A tyrosine stood on a loop of Immunity protein 22, a protein from Bacillota, offering a partner both an aromatic ring and a hydroxyl group. Around it lay two phenylalanines, a short strand and several acidic side chains. This site was the target of a helical minibinder of 71 residues.

Target sequence: MESKGFVSLWVGHFKSAKEFQEYLLVKYNEDGDAIPSEFEKEFKIEYYDEDFKETHFYNEPSQSFENLLEGFSYDNVIIPKFLNLNNGDLIEKVNSIVLLYDFKYDGTVKETRNLKYIGSVDYK

Starting binder: DEEEEEIEELIEKLEEMLENGDAYIDIIERFKEIRSRADDEQKEQLIEIIEKYSKTLSAKFAKSFIKRFLN

Here is the predicted structure of the unmutated complex.
Amino acid sequence: MESKGFVSLWVGHFKSAKEFQEYLLVKYNEDGDAIPSEFEKEFKIEYYDEDFKETHFYNEPSQSFENLLEGFSYDNVIIPKFLNLNNGDLIEKVNSIVLLYDFKYDGTVKETRNLKYIGSVDYK
Amino acid sequence: DEEEEEIEELIEKLEEMLENGDAYIDIIERFKEIRSRADDEQKEQLIEIIEKYSKTLSAKFAKSFIKRFLN
Repeated sequence: MESKGFVSLWVGHFKSAKEFQEYLLVKYNEDGDAIPSEFEKEFKIEYYDEDFKETHFYNEPSQSFENLLEGFSYDNVIIPKFLNLNNGDLIEKVNSIVLLYDFKYDGTVKETRNLKYIGSVDYK
Repeated sequence: DEEEEEIEELIEKLEEMLENGDAYIDIIERFKEIRSRADDEQKEQLIEIIEKYSKTLSAKFAKSFIKRFLN
């Protein structure tokens, strides 16, 4: 759901950057119709603004929000907020980050094979 | 005339944001506002500004920035 001033975070593990990119890719069929990404299908996301999506794949997995979220928009604001929301760093190492800005996820799917929804925080 | 002056002021602020290294999400928001209101000449000005700063963007966001602004 579009929600100004909020950012939603997913973390997870993919075998390669290519598999991560393919997971997030919106394709088009021969008729020009948009095919939702696997990300959208799995989390039942009807719409988000791709301009406000920030993602990264790390060759070296980490459990640290500070290491994983450094360099993203408003990182100094959201790192402490996600630490507080999660009661500390991650229990397992992850290599894939998806952030949707101005979006507050309200779906019921919290975890799939590759990604886990951590939560939403305000960044403004 | 007022609209043209407002858009030129927004463009100037966008360039200032790029120079200051403001958060990428804020730069994108300002760009979208300007692009929706700009005429063809002002859109050309936006492209020149983006090309000027494209080489200084972090690798994390460089691909997305180029996709939005240069293609």

The tyrosine was the target's Tyr74. The binder's second helix lay against it and the target's Ser73 and Phe52, while the fourth helix reached from Asp51 to Phe72. Every structure and binding outcome described here was computed, and none was measured. Each candidate was made from the parent, the best design up to that point. Mutated residues always belong to the binder, and the residues they touch to the target.

## Candidate 1: positions 26 and 28

The first candidate had glutamate in place of Asp26 and methionine in place of Ile28. Asp26 had packed against and hydrogen-bonded to the target's Tyr74 and formed a salt bridge with Lys124, while Ile28 had rested on Asp51. When these mutations were introduced, the predicted complex was far weaker, with no reliable pose. Glutamate kept the charge, so its extra length may have mattered, although methionine could also have been responsible.

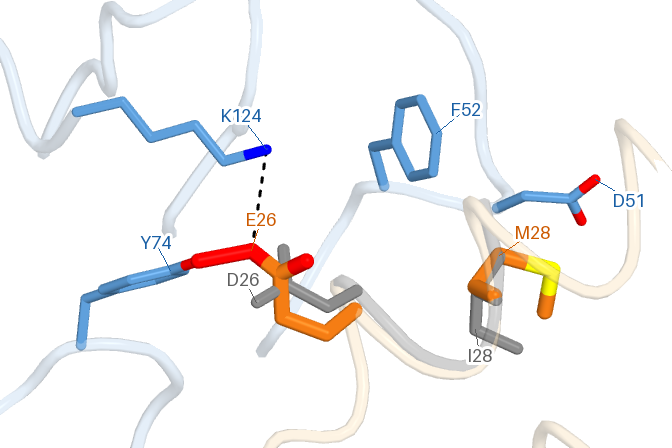
Glutamate in place of Asp26 and methionine in place of Ile28, with old side chains gray, new ones orange and the target's Asp51, Phe52, Tyr74 and Lys124 blue. The close-ups each come from a single predicted structure, whose polar contacts are dashed; the discussion ignores those that don't recur across predictions.

## Candidate 2: positions 26 and 68

Tyrosine in place of Asp26 came with asparagine in place of Arg68. The aspartate had held the target's Tyr74 and Lys124; the arginine had paired with Asp51 and hydrogen-bonded to the backbone of Glu50. On evaluation, this binder was predicted to bind much more weakly than the parent. It could not be placed with confidence, perhaps because both mutations removed a salt-bridging charge.

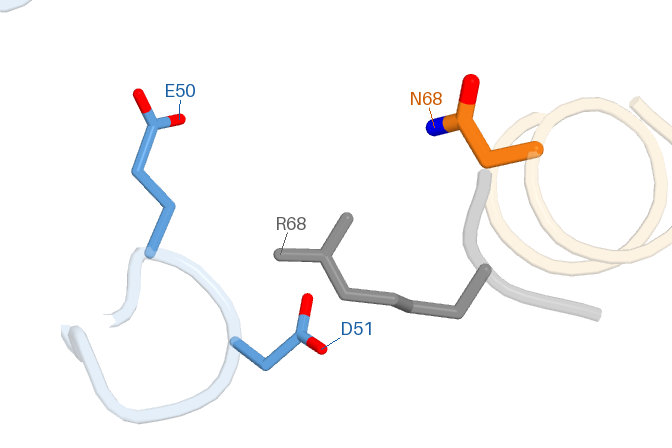
Asparagine in place of Arg68, beside the target's Glu50 and Asp51.

## Candidate 3: positions 61 and 68

This candidate carried methionine in place of Phe61, which had packed on the target's Glu54, Gly71 and Phe72, and glutamate in place of Arg68, the partner of Asp51. The variant was classed as affinity-preserving in the prediction, and the parent was retained. Met61 still touched Glu54 and Phe72, while Glu68 put a like charge near Asp51. Arginine thus appeared dispensable, which cast suspicion on Tyr26 in the previous candidate.

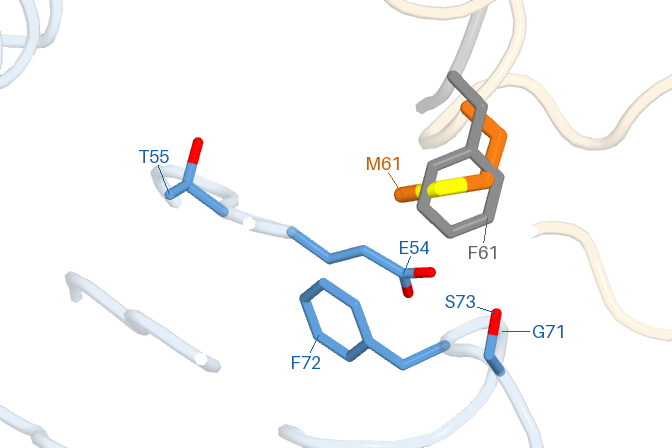
Methionine in place of Phe61, near the target's Glu54, Gly71 and Phe72.

## Candidate 4: positions 23, 24 and 26

Three mutations came together: glutamate in place of Ala23, threonine in place of Tyr24 and valine in place of Asp26. Ala23 had touched the target's Ser73 and Tyr74, Tyr24 had met Glu54 and Ser73, and Asp26 had held Tyr74 and Lys124. With these introduced, the modelled complex was much weaker and its pose uncertain. Valine could make neither of the aspartate's polar bonds, but its effect could not be separated from the others.

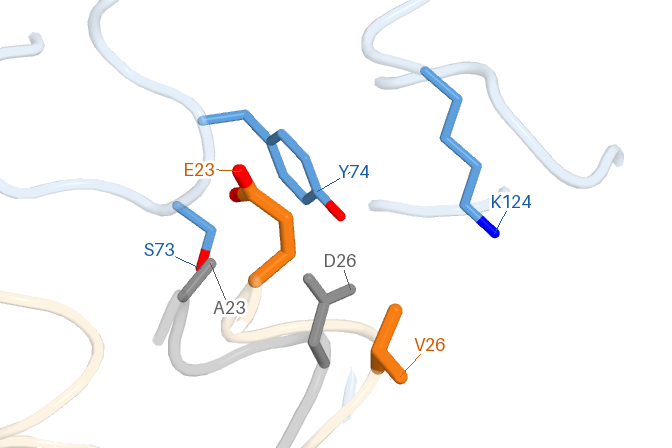
Glutamate in place of Ala23 and valine in place of Asp26, with the target's Ser73, Tyr74 and Lys124.

## Candidate 5: positions 32 and 68

Glutamate in place of Lys32 was combined with proline in place of Arg68. The lysine had formed salt bridges with the target's Asp49 and Asp51, and the arginine with Asp51. This binder was predicted to bind far more weakly than the parent, and no dependable pose emerged. Glutamate would probably be repelled by the two aspartates, and proline could have distorted the fourth helix.

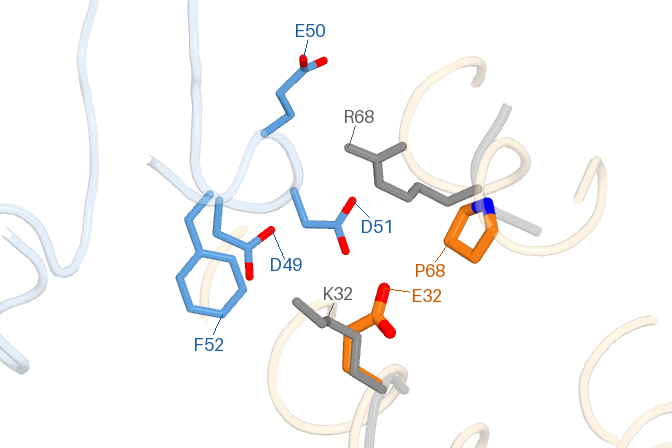
Glutamate in place of Lys32 and proline in place of Arg68, near the target's Asp49, Glu50 and Asp51.

## Candidate 6: positions 24 and 60

Here phenylalanine stood in place of Tyr24, which had packed on the target's Glu54, and proline in place of Lys60. The lysine had lain against His56 and Phe72 and hydrogen-bonded to Tyr58 and the backbone of Glu70. The variant was computed to preserve affinity, and the parent stayed. Phe24 lost Glu54 but kept a backbone hydrogen bond to Ser73. Pro60 packed on His56, Gly71 and Phe72 and bonded to His56 through its backbone, possibly compensating for the lysine's lost bonds.

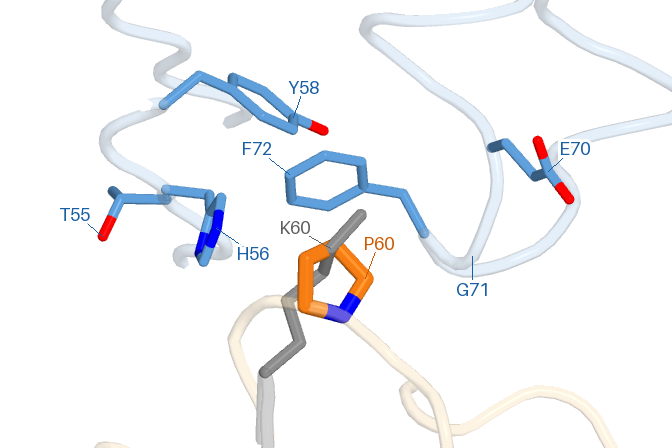
Proline in place of Lys60, among the target's His56, Tyr58, Gly71 and Phe72.

## Candidate 7: positions 23, 58 and 68

The mutations were proline in place of Ala23, histidine in place of Ser58 and lysine in place of Arg68. Ala23 had touched the target's Ser73 and Tyr74, Ser58 had made no lasting contact, and Arg68 had engaged Glu50 and Asp51. When they were introduced, the predicted complex was tighter, and this candidate became the parent. Pro23 kept the alanine's contacts, His58 reached Gly71, and Lys68 retained the salt bridge with Asp51. A stiffer loop or the added packing may have helped, though neither was tested alone.

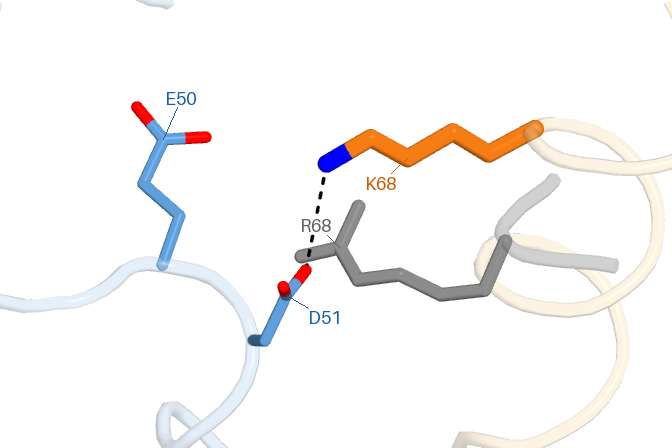
Lysine in place of Arg68, beside the target's Glu50 and Asp51.

## Candidate 8: positions 29 and 61

Arginine in place of Glu29 accompanied leucine in place of Phe61. Glu29 had packed on the target's Phe52 and paired with Lys4, while lying close to the like-charged Asp102; Phe61 had touched Glu54 and Phe72. This binder was predicted to bind more strongly than the parent and replaced it. Arg29 formed a salt bridge with Asp102 and a hydrogen bond with Tyr123, although it sat near the positive Lys124. Leu61 kept both contacts, and the binder's Lys60 gained a salt bridge with Glu70. Turning repulsion into attraction at Asp102 was a plausible reason, but leucine may have contributed.

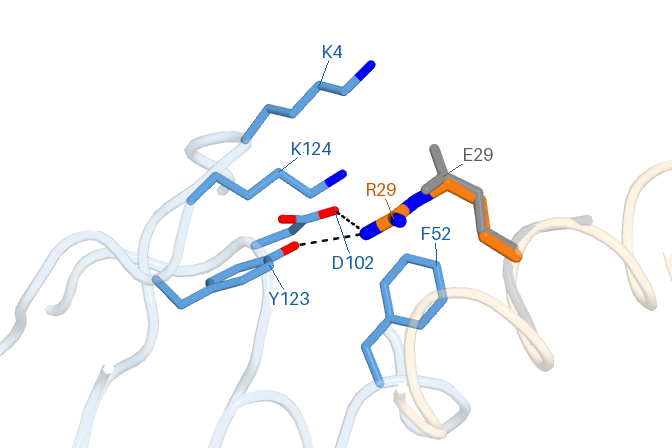
Arginine in place of Glu29, with the target's Lys4, Phe52, Asp102, Tyr123 and Lys124.

## Candidate 9: position 26

The only mutation was tryptophan in place of Asp26, the partner of the target's Tyr74 and Lys124. The prediction classed it as strongly affinity-lowering and gave no trustworthy pose. Since glutamate, tyrosine and valine had also appeared here only in failing candidates, the position seemed to need both the short reach and the negative charge of aspartate.

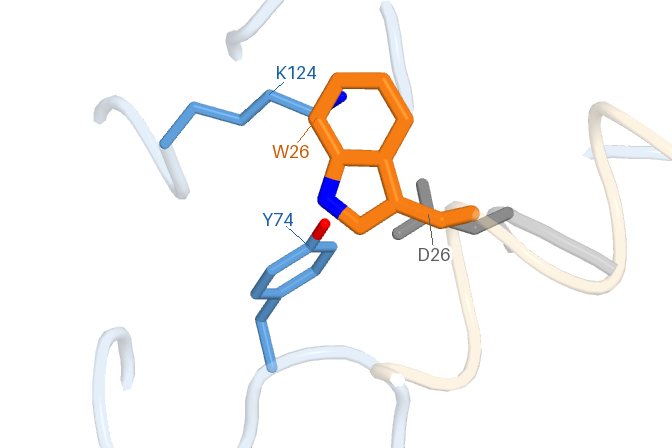
Tryptophan in place of Asp26, beside the target's Tyr74 and Lys124.

## Candidate 10: positions 25 and 51

This candidate had valine in place of Ile25 and arginine in place of Glu51. Ile25 had nestled among the target's Phe52, Ser73, Tyr74 and Tyr101, whereas Glu51, on the binder's third helix, had no regular partner. With both introduced, the modelled complex was tighter, and it became the parent. Val25 kept all the isoleucine's contacts, including a backbone hydrogen bond to Ser73, and the binder's Arg29 now packed on Phe52. Arg51 made no steady contact. A better fit or a more positive charge facing an acidic site might explain the gain.

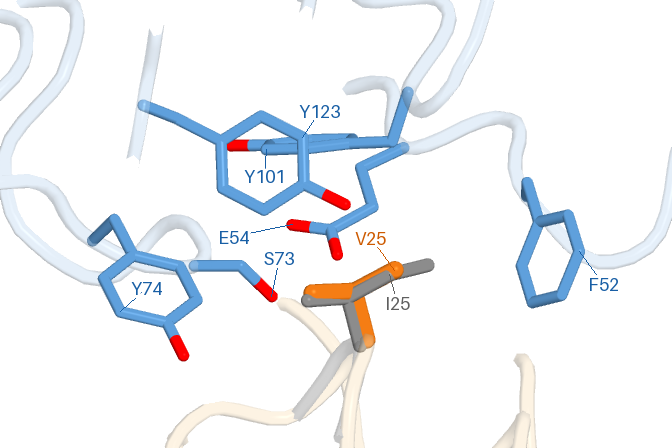
Valine in place of Ile25, among the target's Phe52, Ser73, Tyr74 and Tyr101.

## Candidate 11: positions 23 and 60

Alanine in place of Pro23, which had touched the target's Ser73 and Tyr74, came with leucine in place of Lys60. The lysine had packed on His56, Tyr58 and Phe72 and made polar bonds to Tyr58 and Glu70. This binder was predicted to bind much more weakly than the parent. The pose shifted, Leu60 only grazed Gly71, and the binder's His58 and Leu61 lost contacts. Ala23 kept the proline's contacts, so leucine was the likelier cause: it supplied neither lysine's bonds nor the packing seen with proline at 60.

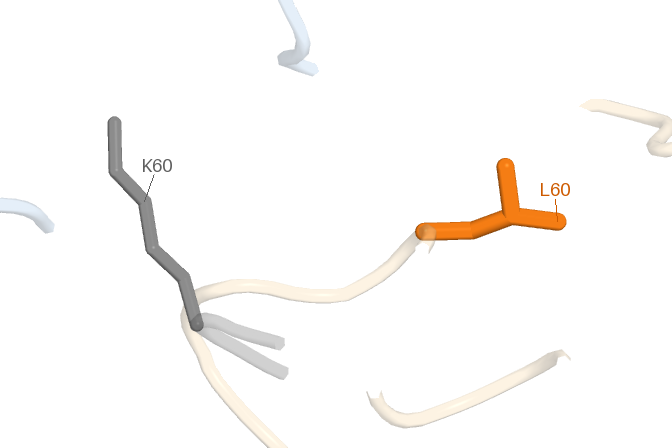
Leucine in place of Lys60, with no target residue close enough to be drawn.

## Candidate 12: position 25

Asparagine was put in place of Val25, which had sat among the target's Phe52, Ser73, Tyr74 and Tyr101. The variant was computed to lower affinity sharply, and its pose was unresolved. Asparagine is close to valine in size, so the likely difficulty was burying a polar amide among aromatic rings.

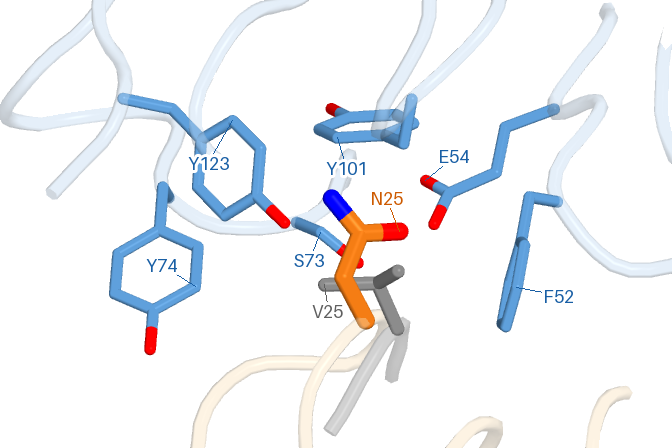
Asparagine in place of Val25, with the target's Phe52, Ser73, Tyr74 and Tyr101.

## Candidate 13: positions 25 and 26

Tyrosine in place of Val25 was paired with valine in place of Asp26. The old residues had occupied the target's aromatic cluster and held Tyr74 and Lys124, respectively. When these mutations were introduced, the predicted complex was far weaker, without a credible pose. Tyrosine may have been too bulky, but losing the aspartate could have sufficed.

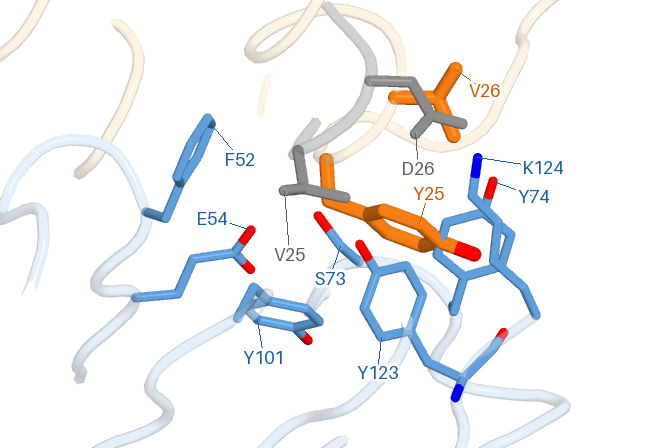
Tyrosine in place of Val25 and valine in place of Asp26, near the target's Phe52, Tyr74, Tyr101 and Lys124.

## Candidate 14: position 62

This candidate had arginine in place of Ala62, a residue of the fourth helix with no lasting target contact. It was predicted to bind more strongly than the parent and was carried forward. Arg62 found no steady partner either, and the binder's Lys60 lost its packing on the target's Phe72, so the contacts did not explain the gain. Long-range attraction to the acidic site was one possibility.

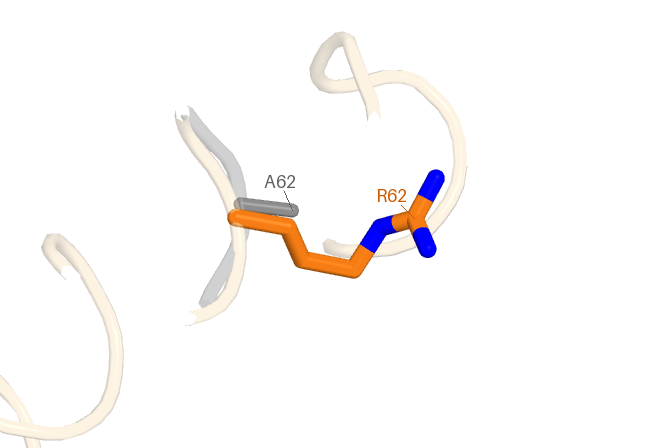
Arginine in place of Ala62, with no target residue within drawing distance.

## Candidate 15: positions 32 and 61

Histidine stood in place of both Lys32 and Leu61. The lysine had bridged the target's Asp49 and Asp51, and the leucine had packed on Glu54 and Phe72. The variant was classed as strongly affinity-lowering in the prediction. His61 kept that packing and added a hydrogen bond to the backbone of Gly71. His32, shorter and mostly uncharged, hydrogen-bonded to Asp51 but made neither salt bridge, which made it the more probable cause.

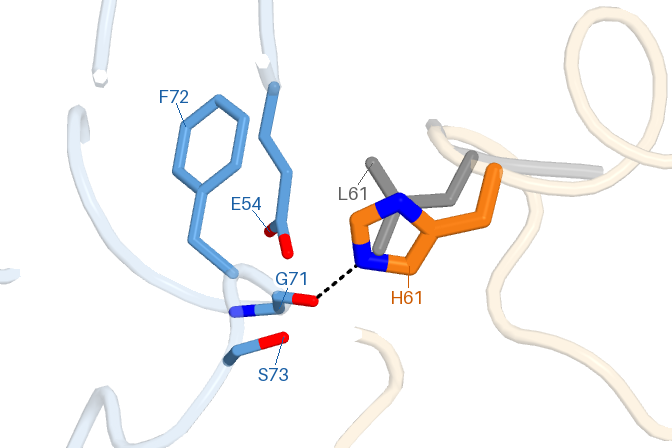
Histidine in place of Leu61, near the target's Glu54, Gly71 and Phe72.

## Candidate 16: positions 32, 58 and 60

The mutations were arginine in place of Lys32, asparagine in place of His58 and tyrosine in place of Lys60. Lys32 had paired with the target's Asp49 and Asp51, His58 had touched Glu70 and Gly71, and Lys60 had engaged His56, Tyr58 and Glu70. With all three introduced, the modelled complex was much weaker. Arg32 kept both salt bridges, but Asn58 and Tyr60 made no lasting contacts, and the binder's Leu61 lost Glu54. The loss probably arose at this end of the interface.

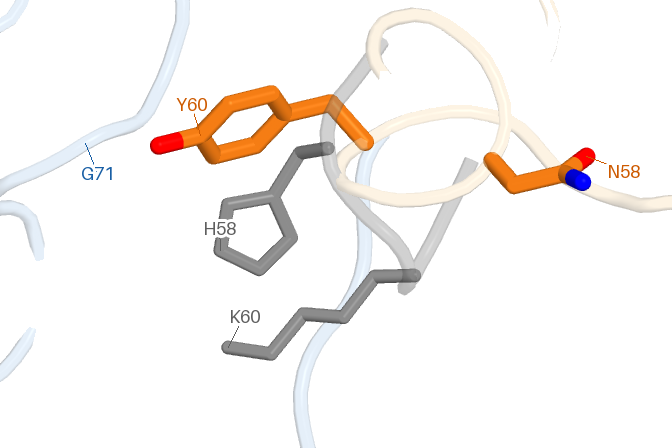
Asparagine in place of His58 and tyrosine in place of Lys60, with the target's Gly71.

## Candidate 17: positions 18 and 39

Methionine in place of Leu18, on the first helix, came with threonine in place of Asp39, in a loop. Neither old residue had been in steady contact with the target. This binder was predicted to bind more strongly than the parent and succeeded it. The new residues also stayed off the interface. Elsewhere, the binder's Lys32 gained packing on the target's Phe52, Lys60 regained Phe72, and Lys68 exchanged its contacts with Asp51 for a hydrogen bond to the backbone of Lys53. Any effect was presumably indirect, through helix packing or the removal of a negative charge.

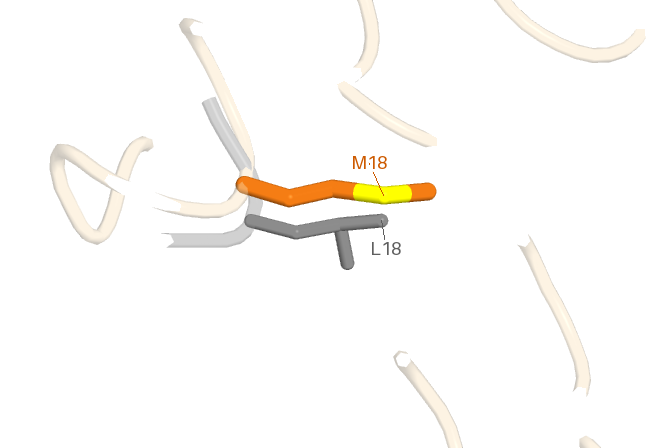
Methionine in place of Leu18, with no target residue near enough to be shown.

## What the predictions favored

Candidate 17 was the best design overall, with a confidently modelled interface and far stronger predicted binding than the starting binder.

Final binder: DEEEEEIEELIEKLEEMMENGDPYVDIIRRFKEIRSRATDEQKEQLIEIIRKYSKTLHAKLRKSFIKKFLN

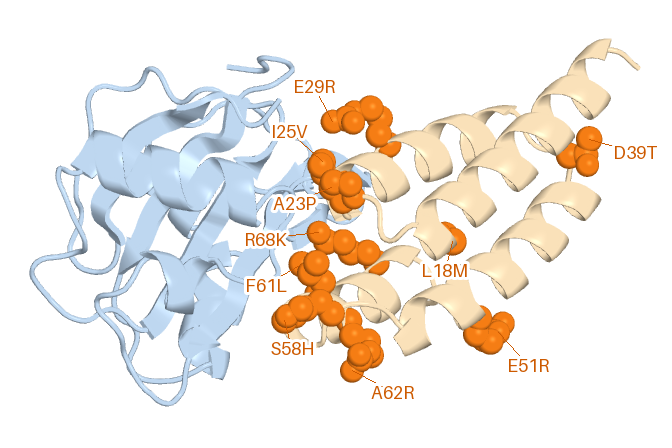
The final complex, with the target pale blue, the binder pale orange and the side chains that differ from the start as orange spheres.

The predictions favored a small, branched hydrophobic residue at binder position 25, among the target's Phe52, Tyr74 and Tyr101, and aspartate at 26, facing Tyr74 and Lys124. These positions gave the clearest evidence, since each lost its pose after a single mutation. Less directly, the predictions favored positive side chains at 29, for the target's Asp102, and at 32, for Asp49 and Asp51.

At the other end, they favored histidine at 58, lysine at 60 to meet the target's His56, Tyr58 and Glu70, and a hydrophobic residue at 61 against Phe72. Proline was tolerated at 60 in an early parent, and position 68 accepted even a charge reversal. Away from the interface, arginine at 62 improved predicted binding by itself, and the last three gains all made the binder's net charge more positive.

The changes to avoid were a polar residue at 25 and any replacement of Asp26. On the less certain evidence of combined mutations, the predictions also disfavored a bulky ring at 25, loss of the positive charge at 32, and leucine or tyrosine at 60.